User: The target is a ribosomal protein eL8/eL30/eS12/Gadd45 domain-containing protein: MTEDLRNALEEKKVILGSKRTLKYLKLGNVKKVIISSNAPESVKKDVEHYTKLTGIELETFDGTSKQLGIFCGKPFSISALAVVSK

The starting nanobody, numbered sequentially like the target, is: QVKLEESGGGSVQTGGSLRLTCAASGRTSSILWMGWFRQAPGKEREFVSGINTLYLIPGYADSVKGRFTISRDNAKNTVDLQMNSLKPEDTAIYYCAAVLSSSSESSDDFDFYWGQGTQVTVSS

Modelled complex:
């Protein structure tokens, strides 16, 4: 899964942040959602709800929000992100 | 402790290019992330670009995507920021920053080590 996220980041097909992820889930064009292992419960519940409704794959990153931010080259925590088709 | 030293700043006209370099020394093996922030007069310091040291995955602020490219040399402990298609709004003091593995996971905030900054001026 690390390689899949790395590839999506290189292709500029990743939307970062929980608010933007939920927005794109409602608008469509989302292939997969990834959440951090310590995502806030409210974020986790919302993402689980919308991914179940839409049939979109949901994956948990093996690391904290801080570690996910660092992974994405960002100096801030990321609790959720969306991989998009285009 | 790490020490960060910036170089490559200067003045250029709109549309020009500059390359910034940040060299890290000291306990460099503990660095997880290196990158750049900038601060224009009267504005808050903002993220520009960064790169993780383990997988070399870059990140960019939306305002610089497609114009700036960050790269890292793990052997030399340097990061370069290639800045192309520069605009007057890119004028700022550019600060190198690092996050170390010793940073607390119990805090939501990142603990940054900072360089002294280098001036970039883009004239119209």
């Amino acid at each position: 899964m690390t390689e899949d996220l790395r590839n999506a980041l290189e292709e500029k097909k990743v939307i970062l942040g929980s608010k933007r992820t939920l927005k794109y889930l409602k608008l469509g064009n989302v292939k997969k959602v990834i959440i951090s292992s310590n995502a806030p419960e409210s974020v986790k519940k919302d993402v689980e709800h919308y991914t179940k409704l839409t049939g979109i794959e949901l994956e948990t990153f093996d690391g904290t929000s801080k570690q996910l931010g660092i992974f994405c080259g960002k100096p801030f925590s990321i609790s959720a992100l969306a991989v998009v088709s285009k | 402790q790490v020490k960060l030293e910036e170089s490559g700043g200067g003045s250029v006209q709109t549309g020009g290019s500059l390359r910034l370099t940040c060299a890290a020394s000291g306990r460099t093996s503990s660095i997880l992330w290196m990158g750049w922030f900038r601060q224009a007069p009267g504005k808050e310091r903002e993220f520009v670009s960064g790169i993780n040291t383990l997988y070399l995955i870059p990140g960019y602020a939306d305002s610089v995507k497609g114009r700036f490219t960050i790269s890292r040399d793990n052997a030399k402990n340097t990061v370069d920021l290639q800045m192309n298609s520069l605009k007057p709004e890119d004028t700022a003091i550019y600060y190198c920053a690092a996050v170390l593995s010793s940073s607390s996971e119990s805090s939501d905030d990142f603990d940054f080590y900072w360089g002294q900054g280098t001036q970039v001026t883009v004239s119209s």

Advisor: All structures and binding outcomes here come from computation, not experiment.

User: Say we engineer S104T into the binder's CDR3, where Ser104's backbone hydrogen-bonds to the target's Lys66. Gain, loss, or no real change?

Advisor: No real change is predicted. Thr104 only grazes the target, and the binder's Ser103 picks up a backbone bond to Lys66, perhaps compensating. The starting design remains the running best.

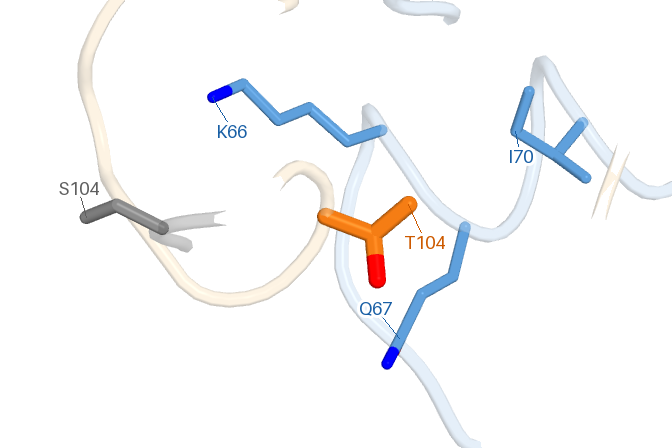
S104T near target Lys66, Gln67 and Ile70, with the old binder overlaid on the new pose: old side chain gray, new orange, target blue. Only one of the repeated predictions is pictured each time, with dashes for its possible hydrogen bonds; the text follows the consensus of the predictions, so the two can differ.

User: Ile57 in CDR2 packs against the target's Arg6, Phe71 and Cys72. Does I57V improve recognition?

Advisor: No, predicted recognition worsens. Val57 keeps those partners and adds Leu9, so the contacts alone don't explain it. The smaller side chain may fill the space less snugly.

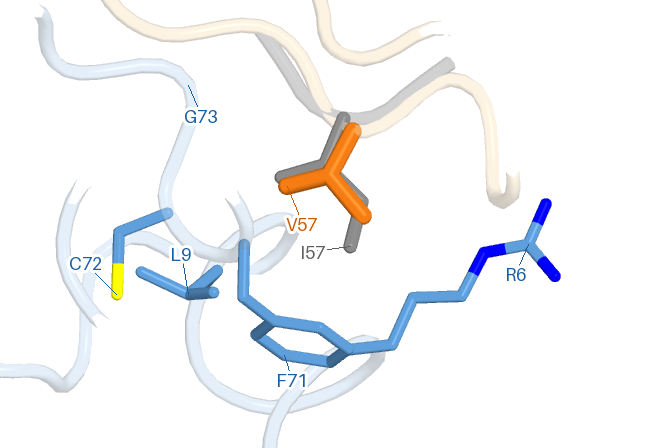
I57V with target Arg6, Leu9, Phe71 and Cys72.

User: Does S104F, replacing the serine whose backbone bonds to Lys66, make the binder stick better?

Advisor: Yes, it improves predicted binding and becomes the running best. Phe104 lies against the target's Lys66, Gln67 and Ile70, probably burying surface that serine and threonine cannot cover. Binder residues 103, 106 and 108 gain backbone bonds to Lys66, while Ser107 loses its own.

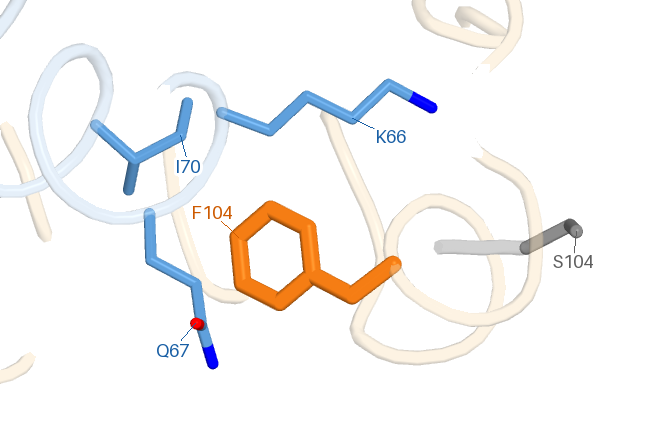
S104F with target Lys66, Gln67 and Ile70, the old binder overlaid on the new pose.

User: CDR3's Asp109 now only brushes Lys66. With D109R, is it gain, loss, or no change?

Advisor: No real change in the model, so Asp109 stays. Arg109 makes a backbone bond to Lys66 as the binder's Asp108 loses one, which looks like an even trade.

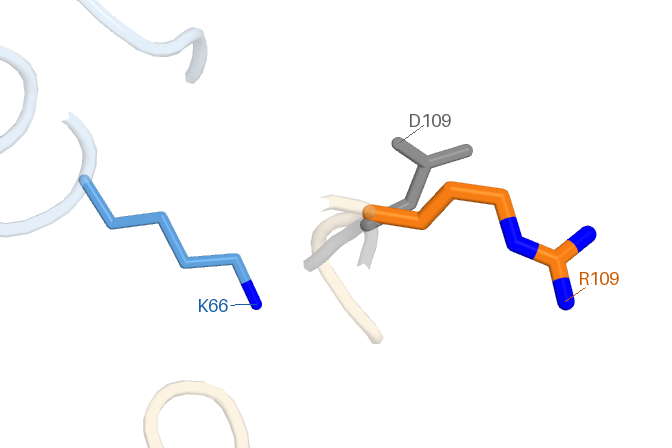
D109R beside target Lys66.

User: In CDR3, Val99 rests on the target's Ile70 and Asp108's backbone bonds to Lys66. Do V99I and D108K together improve recognition?

Advisor: Yes, computed recognition improves, and both mutations join the running best. Ile99 packs on the target's Pro75 instead, and Lys108 keeps the backbone bond. A better hydrophobic fit is plausible, but neither mutation can be credited separately.

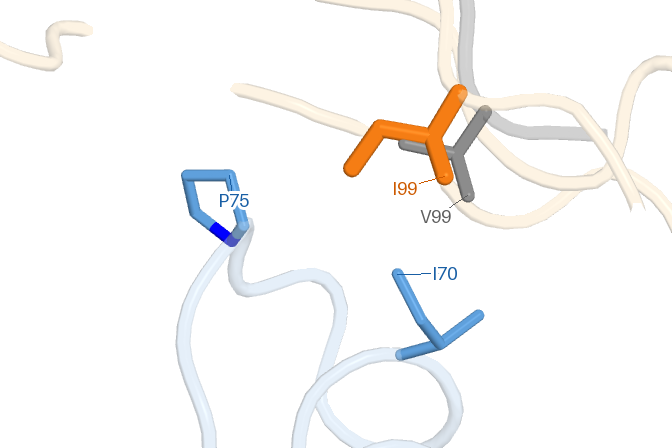
V99I with target Ile70 and Pro75.

User: Leu54 in CDR2 has no lasting target contact. Does L54R make the binder stick better?

Advisor: No, predicted binding stays roughly where it was. Arg54 doesn't engage the target either, which is probably why. Leu54 stays.

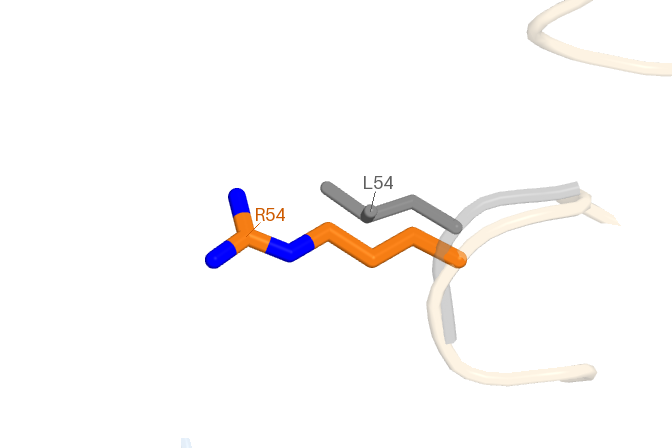
L54R, with no target residue close enough to draw.

User: Say we introduce F104W, where phenylalanine covers Lys66, Gln67 and Ile70. Gain, loss, or neither?

Advisor: Neither, by prediction. Trp104 covers the same residues, suggesting that one ring is enough for this patch. Phe104 stays.

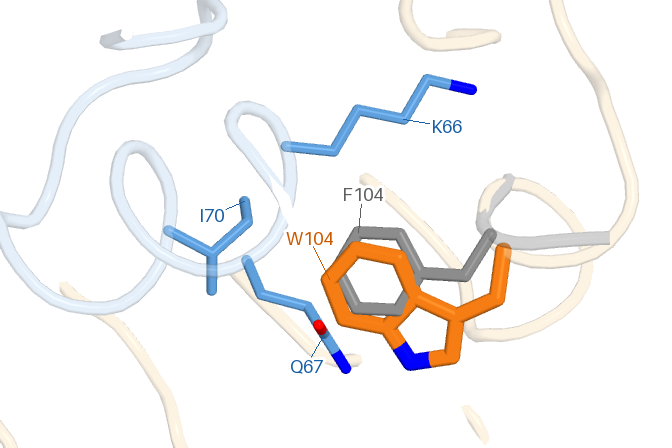
F104W against target Lys66, Gln67 and Ile70.

User: CDR2's Tyr55 packs on the target's Thr2 and Phe71, with its backbone bonded to Arg6. CDR3's Phe112 sits on Pro75. Do Y55F and F112Y improve recognition?

Advisor: No, modelled recognition worsens, and both are dropped. Phe55 packs on Thr2, Arg6 and Phe71 but loses the hydrogen bond. Tyr112 stays on Pro75 and adds a bond to its backbone. Either mutation could be responsible.

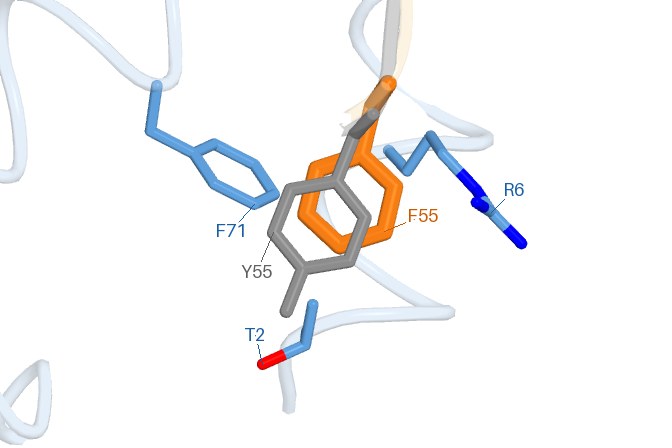
Y55F with target Thr2, Arg6 and Phe71.

User: Does combining I57V with D109N help? Ile57 touches Arg6, Phe71 and Cys72, while Asp109 skims Lys66.

Advisor: No, it makes predicted binding worse. Val57 gains Leu9 but loses Phe71, and Asn109 remains peripheral. Valine is the likelier cause, since it also fares worse alone.

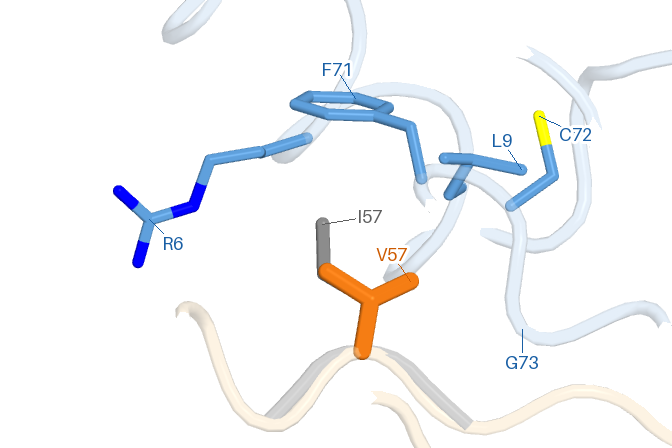
I57V among target Arg6, Leu9, Phe71 and Cys72.

User: Say that same isoleucine turns polar, with I57N. Gain, loss, or no change?

Advisor: A predicted loss. Asn57 touches Leu9 and hydrogen-bonds to Phe71's backbone, but gives up isoleucine's packing. Together with the valine results, this suggests the site prefers isoleucine's hydrophobic bulk.

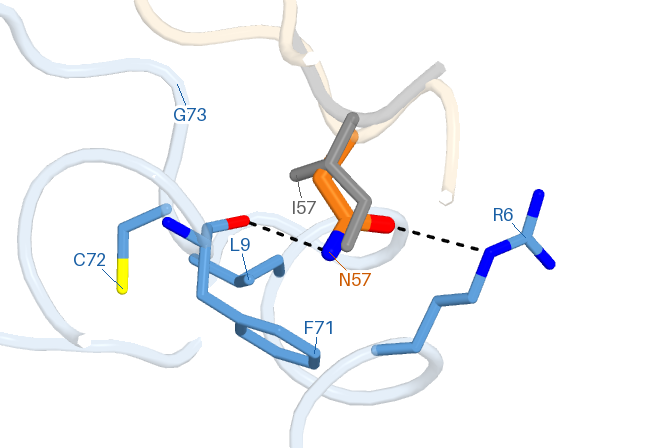
I57N near target Arg6, Leu9, Phe71 and Cys72.

User: The binder's Ile99 packs on Pro75. Does I99Y improve recognition?

Advisor: No, predicted recognition worsens sharply. Tyr99 contacts Ile70 instead, while the binder loses Asn52's bond to the Ile70 backbone and Ser103's bond to Lys66. The ring is probably too bulky and displaces its neighbours.

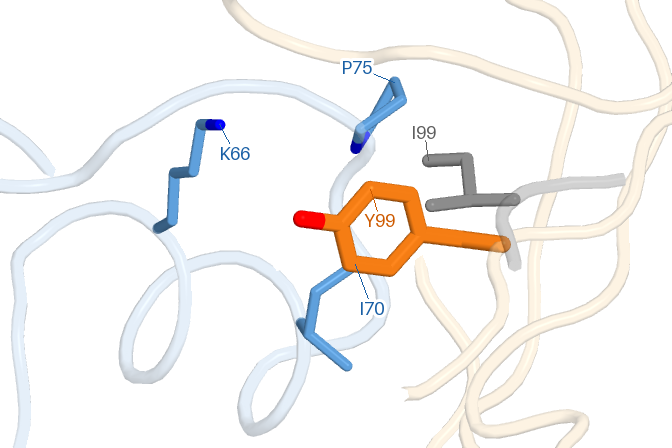
I99Y with target Lys66, Ile70 and Pro75.

User: Does Y55N make the binder stick better than the tyrosine, which touches Thr2 and Phe71 and bonds to Arg6?

Advisor: No, it weakens computed binding. Asn55 keeps the backbone bond to Arg6 but loses the packing, so the ring appears to matter. Tyr55 stays.

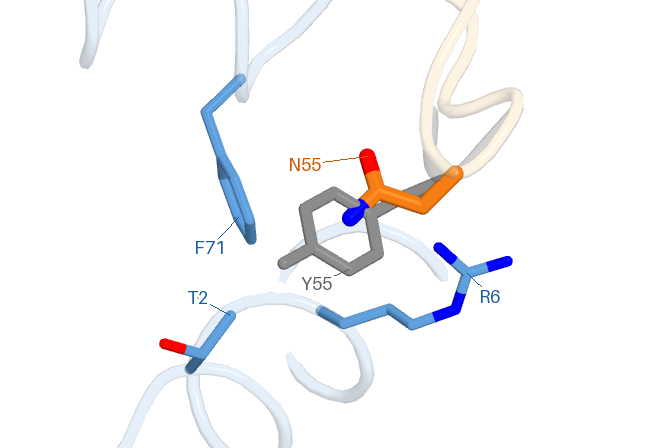
Y55N with target Thr2, Arg6 and Phe71.

User: Say we make L32V in CDR1, where leucine has only glancing contact with Ile70. Gain, loss, or no change?

Advisor: A predicted gain, making this variant the running best. Though smaller, Val32 packs against Ile70. Its branch near the backbone may suit that space better.

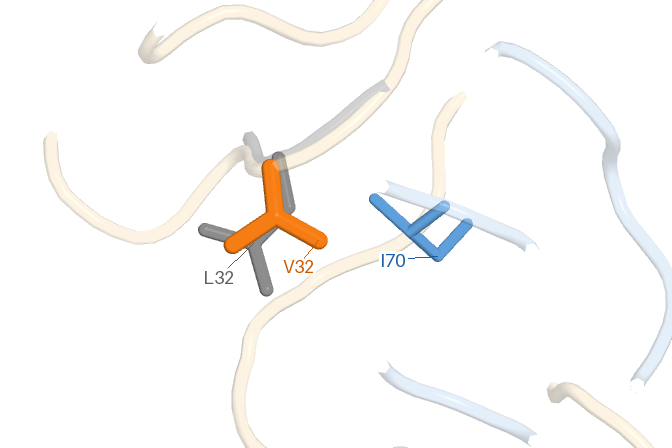
L32V beside target Ile70.

User: Asp109 still has little contact with Lys66. Does D109W improve recognition?

Advisor: No, modelled recognition worsens. Trp109 gains a backbone bond to Lys66 and the binder's Lys108 loses one. Arginine makes the same trade without a penalty, so these contacts don't explain the drop.

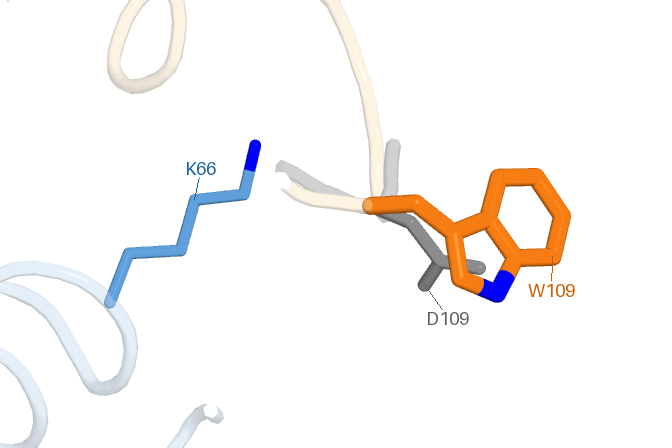
D109W beside target Lys66.

User: CDR2's Asn52 packs on Ile70 and bonds to the backbones of Ile70 and Phe71. CDR3's Ser107 grazes Lys66. Do N52Y and S107E make the binder stick better?

Advisor: No, they make predicted binding worse. Tyr52 packs on Ile70 and Phe71 without either hydrogen bond, and Glu107 stays marginal. The lost bonds are the likely cause, though the pairing leaves that uncertain.

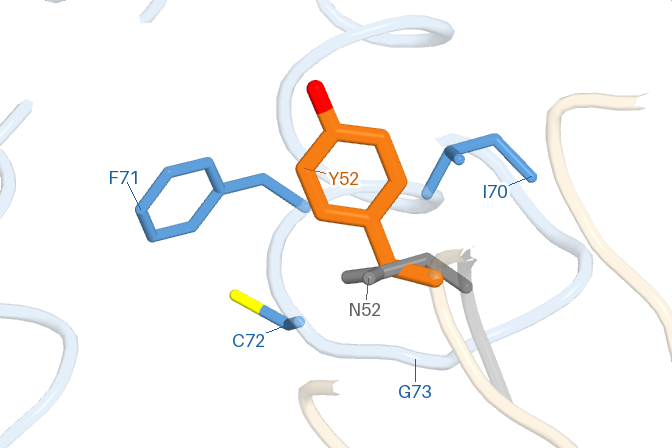
N52Y near target Ile70, Phe71, Cys72 and Gly73.

User: Say we introduce S103D in CDR3, where serine's backbone bonds to Lys66. Gain, loss, or no change?

Advisor: No real change is predicted, so Ser103 stays. Asp103 keeps that bond and adds a salt bridge to Lys66. The cost of stripping water from both charges may cancel the benefit.

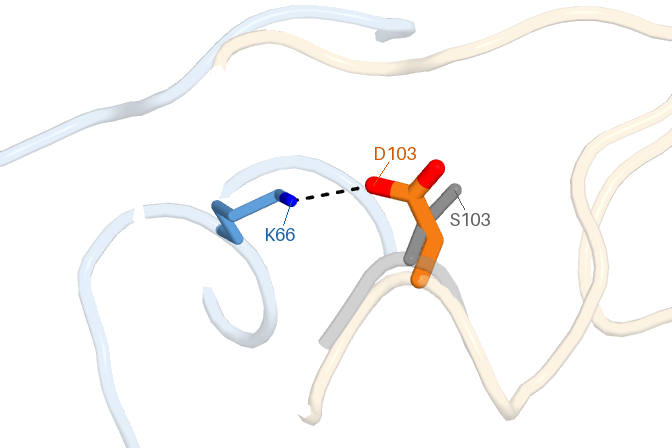
S103D with target Lys66.

User: Which design is best overall, and what does this target want?

Advisor: The best carries L32V, V99I, S104F and D108K. It is predicted to bind far better than the start, with a confidently modelled interface: QVKLEESGGGSVQTGGSLRLTCAASGRTSSIVWMGWFRQAPGKEREFVSGINTLYLIPGYADSVKGRFTISRDNAKNTVDLQMNSLKPEDTAIYYCAAILSSSFESSKDFDFYWGQGTQVTVSS

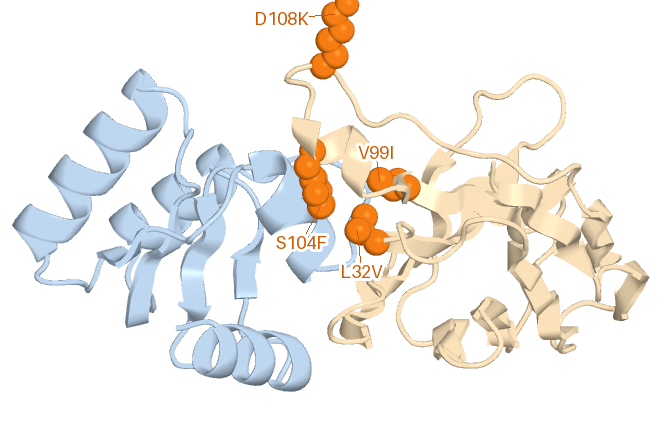
The final complex, target pale blue and binder pale orange, with side chains changed from the start as orange spheres.

The predictions favor close hydrophobic packing around the target's Ile70 and Pro75. The binder covers Ile70 with Val32 and an aromatic ring at 104, and Pro75 with Ile99, Phe112 and the framework's Phe37 and Phe47. Trp33 and Phe110 touch both, although these two and the framework residues are untested. Toward the target's Phe71, the predictions favor Ile57 and the ring of Tyr55.

Polar recognition relies largely on backbones. The binder's Asn52 appears worth keeping for its bonds to the Ile70 and Phe71 main chain, while CDR3 holds the target's Lys66 through backbone bonds from 103, 106 and 108.

The predictions argue against smaller or polar residues at binder position 57, removing the ring at 55, tryptophan at 109 and, above all, tyrosine at 99. New charges at 54 or 103 bring no expected benefit.